# Substitutions in an antibody Fv against the TNase-like domain of Drosophila Staphylococcal nuclease domain-containing protein 1

Target sequence: KSLSGIVKQVLSGDTVVIRATKGAPPPEKQITFSHVLAPKLARRPGAGGDETKDEPWAWESREFLRKKLIGVEVTFTFDKPANSNREYGFVWIGKDKETGENVVESIVREGLVSVRREGRPTAEQQTLIELEDQARAAGRGKWSP

Starting Fv: VH: QVQLQESGPGLVKPSETLSLTCTVSGFSVSDYAWHWVRQAPGKGLEWLGVIFGNGRTYYNTPFTSRLTISVDTSKNQFSLKLSSVTAADTAVYYCARFDSDNDHHWGQGTLVTVSS VL: EIVLTQSPDFQSVTPKEKVTITCRASQSVYKYLHWYQQKPDQSPKLLIKHADKLESGIPSRFSGSGSGTDFTLTINSLEAEDAATYYCQQSFTVQFTFGQGTKLEIK

The site comprised helical residues, chiefly Arg109, Glu110 and the stretch from Asp133 to Ala138, together with Trp57 and a loop running from Gly139 to Pro145. At the start, the heavy chain (HC) laid CDR-H2 against Asp133, Arg136 and Ala137, and CDR-H3 along the loop. The light chain (LC) shared that helix and also reached Arg109, Glu110 and Arg140.

Binder residues are marked HC or LC and numbered sequentially along each chain; unmarked residues are the target's. Each variant was compared with its parent, the best design at that point. All structures and outcomes here were computed, and none was measured.

## HC arginine 97 to lysine, LC serine 91 to glutamine

This variant ranked slightly better and became the parent. HC Lys97 gave up the arginine's contact with Pro145, while LC Gln91 kept the backbone hydrogen bond to Arg140. Nearby, the LC Phe92 backbone gained a bond to Arg140 and HC Tyr32 met Gly139, so the benefit may have been indirect.

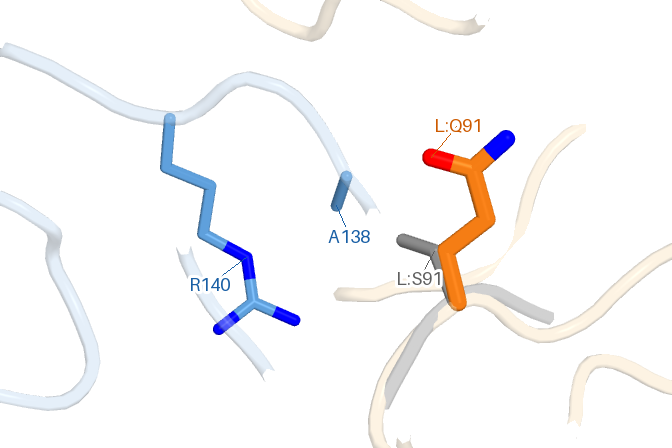
LC serine 91 to glutamine beside Ala138 and Arg140, with the old side chain gray, the new one orange and target residues blue. Only one of the repeated predictions is pictured each time, with dashes for its possible hydrogen bonds; only those that persist from model to model count as bonds in the text.

## HC phenylalanine 52 to arginine, HC aspartate 101 to leucine, LC glutamine 91 to glutamate

These substitutions were predicted to weaken binding greatly. In the parent, HC Phe52 lay against Asp133, Arg136 and Ala137, HC Asp101 bonded to the Gly141 backbone, and LC Gln91 bonded to Arg140. No reliable pose emerged for the variant, so repulsion between HC Arg52 and Arg136 was only a possible cause.

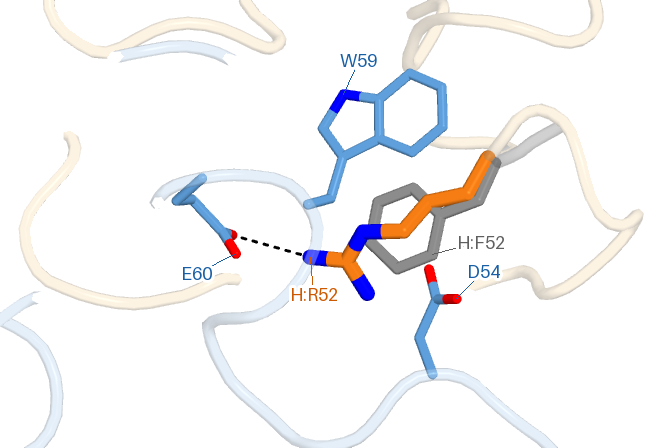
HC phenylalanine 52 to arginine, with the parent overlaid on the new pose near target Asp54, Trp59 and Glu60.

## HC serine 100 to tryptophan, HC asparagine 102 to serine, LC glutamine 91 to tyrosine

The result was inferior by the score. HC Trp100 still met Gly139 and Arg140 but lacked the serine's hydrogen bonds to Ala138, and HC Ser102 let go of Ser144. The backbone bond from LC position 91 moved from Arg140 to Gln134. The bulky rings may have disturbed the fit along the loop.

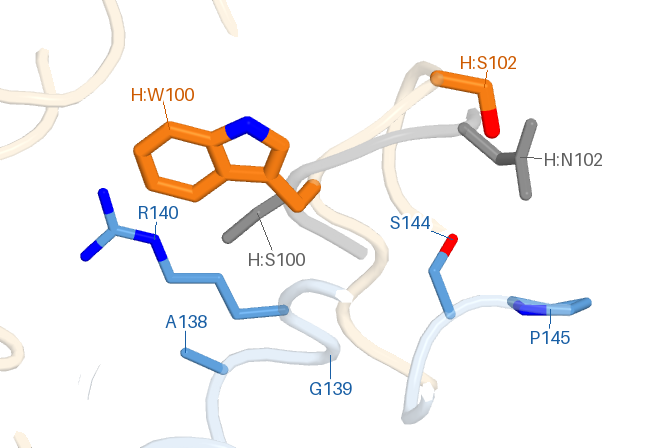
HC serine 100 to tryptophan and asparagine 102 to serine, with Ala138, Arg140 and Ser144.

## HC aspartate 101 to isoleucine, LC phenylalanine 92 to valine

The ranking hardly moved, and the parent stayed. HC Ile101 exchanged a hydrogen bond to Gly141 for packing against Gly141 and Ser144, while still touching Trp57. LC Val92 lost the phenylalanine's contact with Arg109, but LC Tyr30 gained one, perhaps compensating.

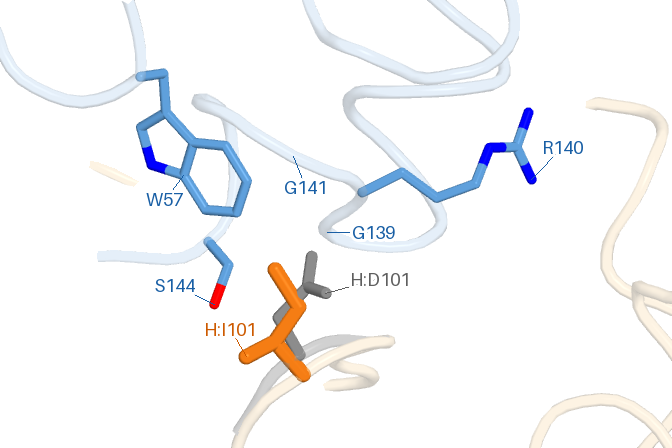
HC aspartate 101 to isoleucine among Trp57, Gly141 and Ser144.

## HC glycine 53 to aspartate, HC aspartate 101 to serine, LC threonine 93 to serine

This set was expected to enhance affinity slightly and was carried forward. HC Asp53 formed a salt bridge with Arg136 where glycine had made no lasting contact. That pairing plausibly outweighed the Gly141 hydrogen bond lost with HC Ser101. LC position 93 only grazed Gln134, before and after.

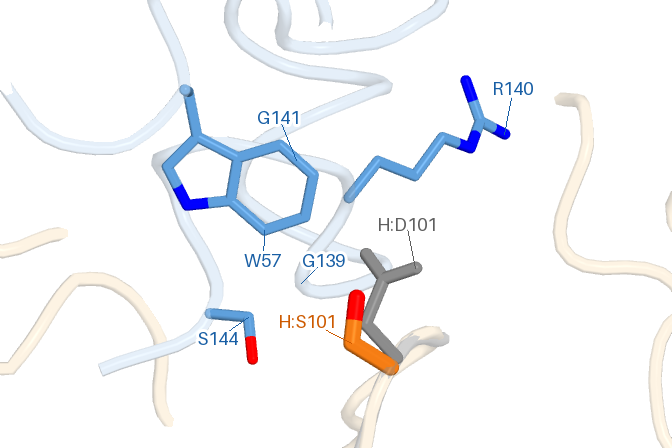
HC aspartate 101 to serine near Trp57, Gly139 and Gly141.

## HC phenylalanine 27 to tyrosine, LC phenylalanine 92 to aspartate, LC phenylalanine 96 to tryptophan

The variant ranked worse. HC Tyr27 stayed on Pro145, LC Asp92 replaced packing against Arg109 with a salt bridge, and LC Trp96 added a hydrogen bond to Gln134 while still covering Ala137 and Ala138. Although CDR-H3 lost some contact with Ser144 and Pro145, the contacts did not clearly explain the decline.

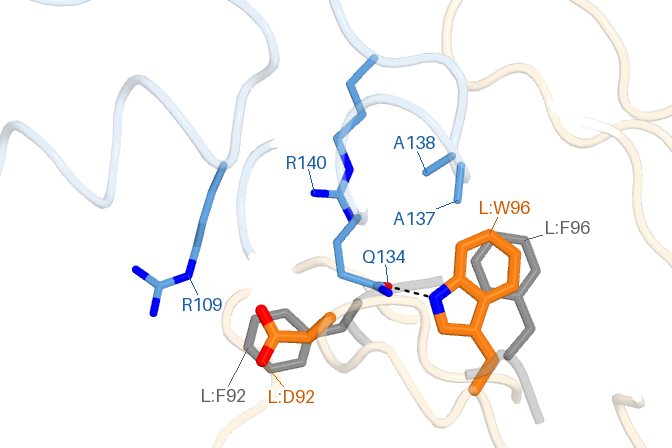
LC phenylalanine 96 to tryptophan and phenylalanine 92 to aspartate, with Arg109, Gln134 and Ala137.

## HC phenylalanine 52 to arginine, HC phenylalanine 98 to isoleucine, LC phenylalanine 96 to arginine

By the score, this combination was far inferior, and it could not be placed on the target with confidence. In the parent, HC Phe52 and LC Phe96 both rested on Ala137, which HC Phe98 brushed. Alanine offers only a methyl group, so charged arginines probably suited this patch poorly.

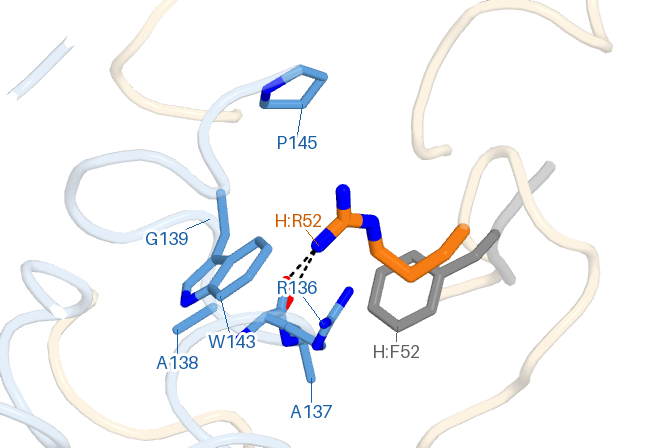
HC phenylalanine 52 to arginine, with the parent overlaid on the new pose near Arg136, Ala137 and Trp143.

## HC lysine 97 to arginine, HC aspartate 99 to phenylalanine

Together these were expected to reduce affinity. HC Arg97 traded contact with Pro145 for a bond to the Trp143 backbone. HC Phe99 lay against Ser144 and Pro145 but could not replace the aspartate's hydrogen bond to Ser144. HC Ser100 and HC Asn102 also lost hydrogen bonds, suggesting a disrupted polar network.

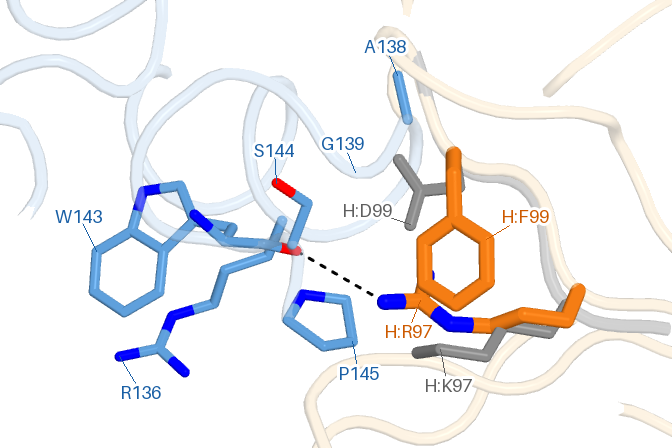
HC aspartate 99 to phenylalanine and lysine 97 to arginine, beside Trp143, Ser144 and Pro145.

## HC aspartate 99 to serine, LC tyrosine 30 to arginine, LC glutamine 91 to serine

Superior by the score, this variant became the parent. HC Ser99 preserved the Ser144 hydrogen bond with a smaller, neutral side chain, and HC Tyr32 gained contact with Ser144. LC Arg30 newly reached Arg109 despite their like charges, while the restored LC Ser91 kept the backbone bond to Arg140. No single substitution could be credited.

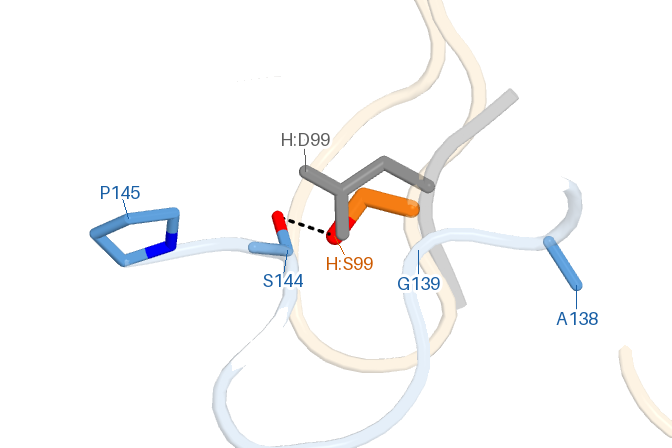
HC aspartate 99 to serine near Gly139, Ser144 and Pro145.

## HC serine 100 to glutamate, LC arginine 30 to lysine, LC glutamine 95 to tyrosine

Predicted binding was essentially unchanged, and the set was not kept. HC Glu100 added a salt bridge to Arg140 and a backbone bond to Ala138. LC Lys30 remained near the positive Arg109 without packing against it, possibly offsetting those gains. LC position 95 stayed clear of the target.

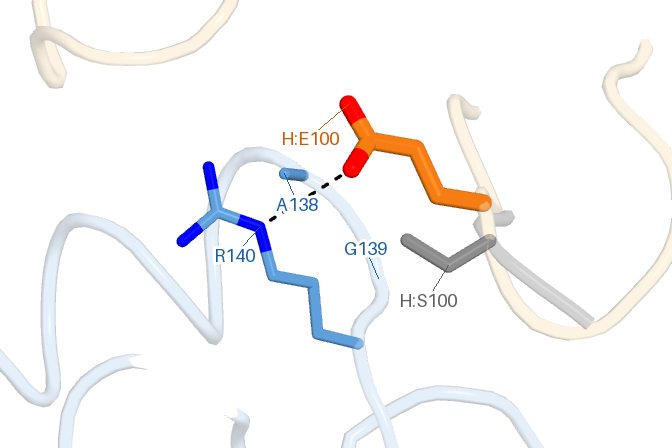
HC serine 100 to glutamate with Ala138, Gly139 and Arg140.

## HC serine 99 to aspartate, LC arginine 30 to serine

This variant ranked level with the parent, which was retained. HC Asp99 bonded to Ser144 as serine had. LC Ser30 shed both the packing and the charge conflict with Arg109, and LC Lys31 gained a salt bridge to Glu110. Gains and losses may have cancelled.

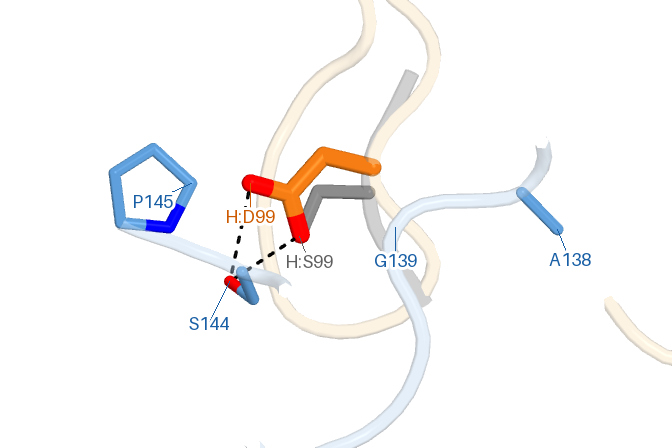
HC serine 99 to aspartate beside Ser144 and Pro145.

## HC aspartate 53 to methionine, HC serine 101 to leucine, LC serine 91 to valine

The combination ranked far worse and gave no trustworthy pose. HC Met53 lacked the charge that had paired with Arg136. Larger hydrophobic groups also replaced HC Ser101, which had touched Trp57, and LC Ser91, whose backbone had bonded to Arg140. Which change mattered most was unresolved.

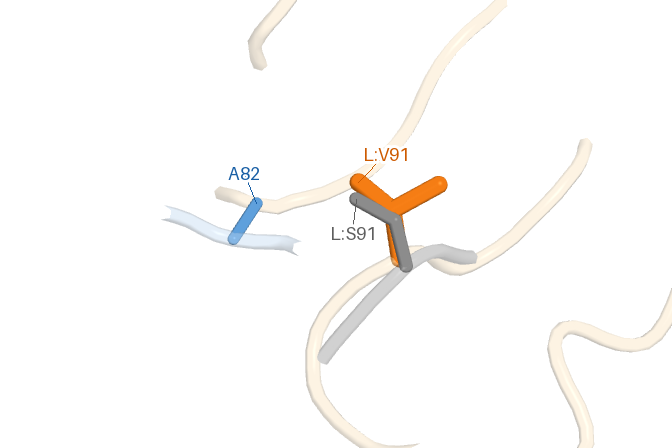
LC serine 91 to valine, with the parent overlaid on the new pose near target Ala82.

## HC serine 100 to glutamate, HC asparagine 102 to arginine

The pair was predicted to strengthen binding slightly and was adopted. HC Glu100 again added the Arg140 salt bridge and Ala138 backbone bond, while HC Ser101 gained bonds to Gly139 and Gly141. HC Arg102 bonded to the backbone of Ser144, a residue the asparagine had only skimmed. Since HC Glu100 had earlier appeared in a neutral variant, the accompanying substitutions probably mattered.

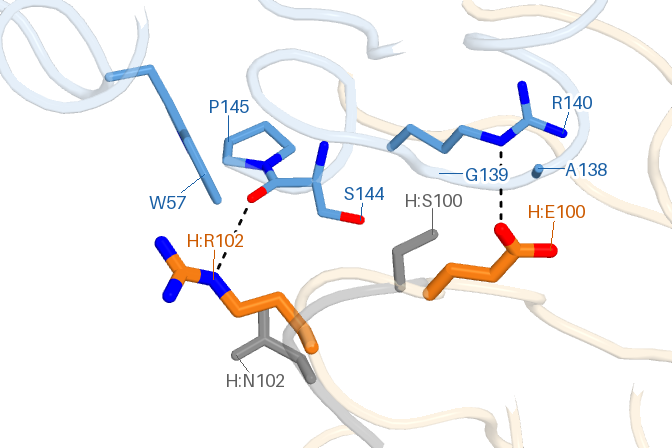
HC serine 100 to glutamate and asparagine 102 to arginine, along Ala138, Arg140 and Ser144.

## HC phenylalanine 52 to leucine, HC asparagine 54 to serine, LC arginine 30 to phenylalanine

Expected affinity stayed about the same, and the parent stood. HC Leu52 covered Asp133, Arg136 and Ala137 as phenylalanine had, suggesting that hydrophobic bulk mattered more there than aromaticity. HC position 54 remained at the fringe of Arg136, and LC Phe30 lost the contact with Arg109.

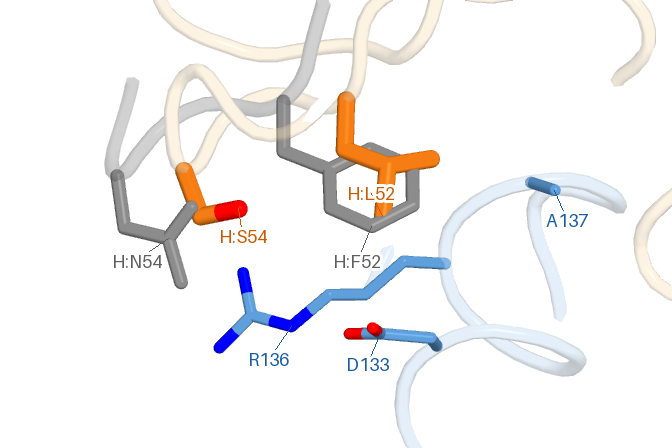
HC phenylalanine 52 to leucine and asparagine 54 to serine, facing Asp133, Arg136 and Ala137.

## HC aspartate 31 to valine, LC serine 93 to asparagine

This variant was slightly inferior by the score. HC Val31 settled against Pro145, which aspartate had only brushed, and LC position 93 stayed marginal to Gln134. Elsewhere, LC contacts with Arg109 were rearranged and HC Tyr32 left Ser144. These mixed shifts gave no clear explanation.

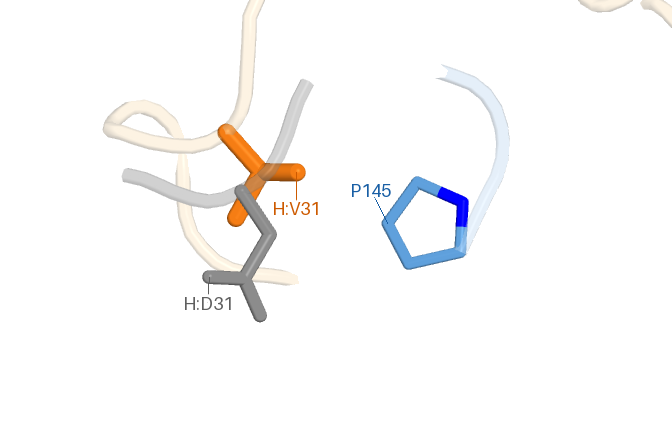
HC aspartate 31 to valine next to Pro145.

## HC asparagine 54 to serine, HC phenylalanine 98 to leucine, LC phenylalanine 92 to glutamate

The variant ranked about equal to the parent and was set aside. All three positions had little or no target contact before or after, which may explain their tolerance. HC Glu100 lost its backbone bond to Gly139, but HC Ser99 and HC Ser101 gained bonds to that residue.

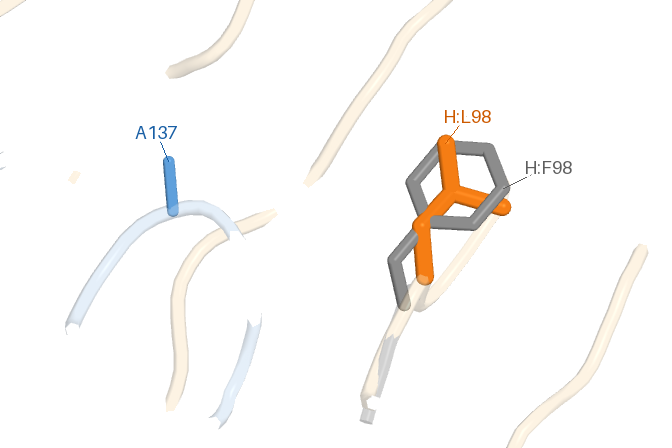
HC phenylalanine 98 to leucine near Ala137.

## HC asparagine 54 to aspartate, HC serine 99 to asparagine

These changes were predicted to weaken binding. Both turned glancing contacts into specific ones: HC Asp54 formed a salt bridge with Arg136, and HC Asn99 bonded to Ser144. However, packing was lost between HC Tyr32 and Ser144, HC Ser101 and Arg140, and LC Arg30 and Arg109, perhaps costing more than the new bonds returned.

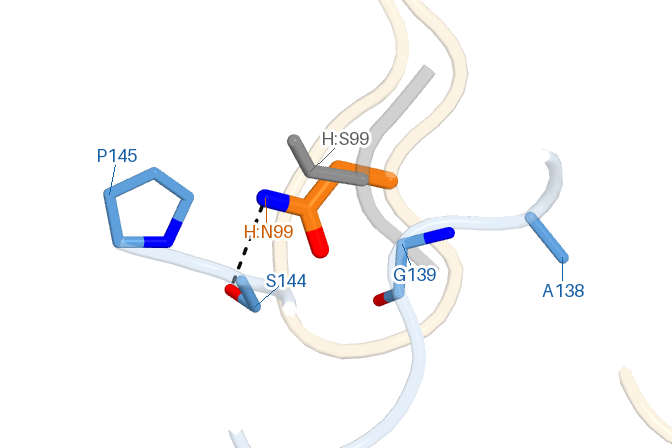
HC serine 99 to asparagine with Gly139, Ser144 and Pro145.

## HC glutamate 100 to glycine, HC serine 101 to glycine, LC arginine 30 to asparagine

This set was expected to reduce affinity sharply. HC Gly100 kept the backbone bonds to Ala138 and Gly139 but lost the packing and the Arg140 salt bridge. HC Gly101 scarcely reached the loop, and LC Asn30 left Arg109. Glycine's flexibility may have compounded these losses by loosening CDR-H3.

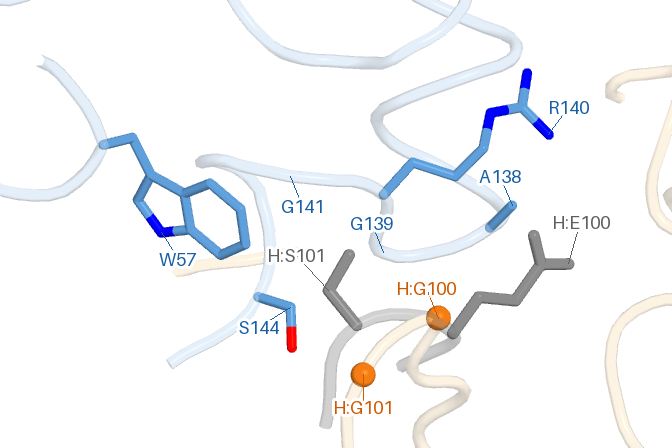
HC glutamate 100 to glycine and serine 101 to glycine, with Trp57, Gly139 and Arg140.

## The resulting design

The best design was the variant that paired HC serine 100 to glutamate with HC asparagine 102 to arginine. It also inherited Asp53, Lys97, Ser99 and Ser101 in the HC, and Arg30 and Ser93 in the LC. It ranked far better than the start, with a confidently predicted interface.

Final Fv: VH: QVQLQESGPGLVKPSETLSLTCTVSGFSVSDYAWHWVRQAPGKGLEWLGVIFDNGRTYYNTPFTSRLTISVDTSKNQFSLKLSSVTAADTAVYYCAKFSESRDHHWGQGTLVTVSS VL: EIVLTQSPDFQSVTPKEKVTITCRASQSVRKYLHWYQQKPDQSPKLLIKHADKLESGIPSRFSGSGSGTDFTLTINSLEAEDAATYYCQQSFSVQFTFGQGTKLEIK

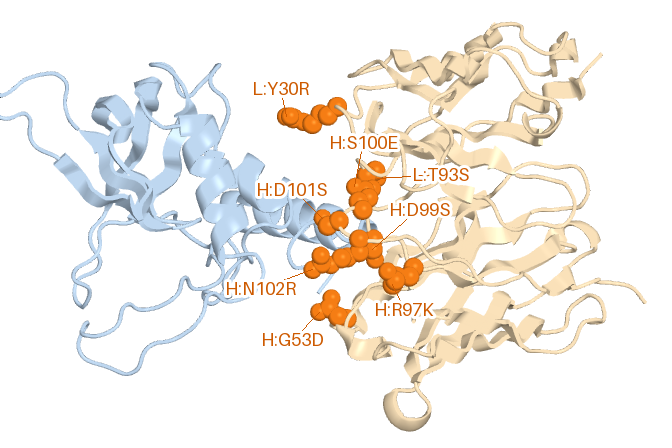
The final complex, with the target pale blue, the binder pale orange and side chains that differ from the start as orange spheres.

## What the predictions favored

On the helix, the predictions favored hydrophobic cover for Ala137 and Ala138, from phenylalanine or leucine at HC 52 and phenylalanine at LC 96. Polar partners surrounded this patch. HC Asp53 paired with Arg136, while the unvaried HC Arg56 and HC Tyr58 held Asp133 and HC His35 bonded to the Ala137 backbone. LC Tyr32, also unvaried, linked Arg109, Glu110 and Arg140.

Along the loop, they favored a polar CDR-H3 able to bond to the target's backbone: serine or aspartate at HC 99, glutamate at HC 100 facing Arg140, serine at HC 101 and arginine at HC 102 reaching Ser144. Serine or glutamine suited LC 91, which bonded through its backbone.

Because substitutions came in groups, the warnings were inferences. The predictions disfavored sets that put arginine over the alanine patch, large aromatics at HC 99 or 100, or glycines at both HC 100 and 101. Both variants with HC Leu101 fared badly, although isoleucine was tolerated there. An added salt bridge was no assurance of a better rank, especially when packing elsewhere was lost.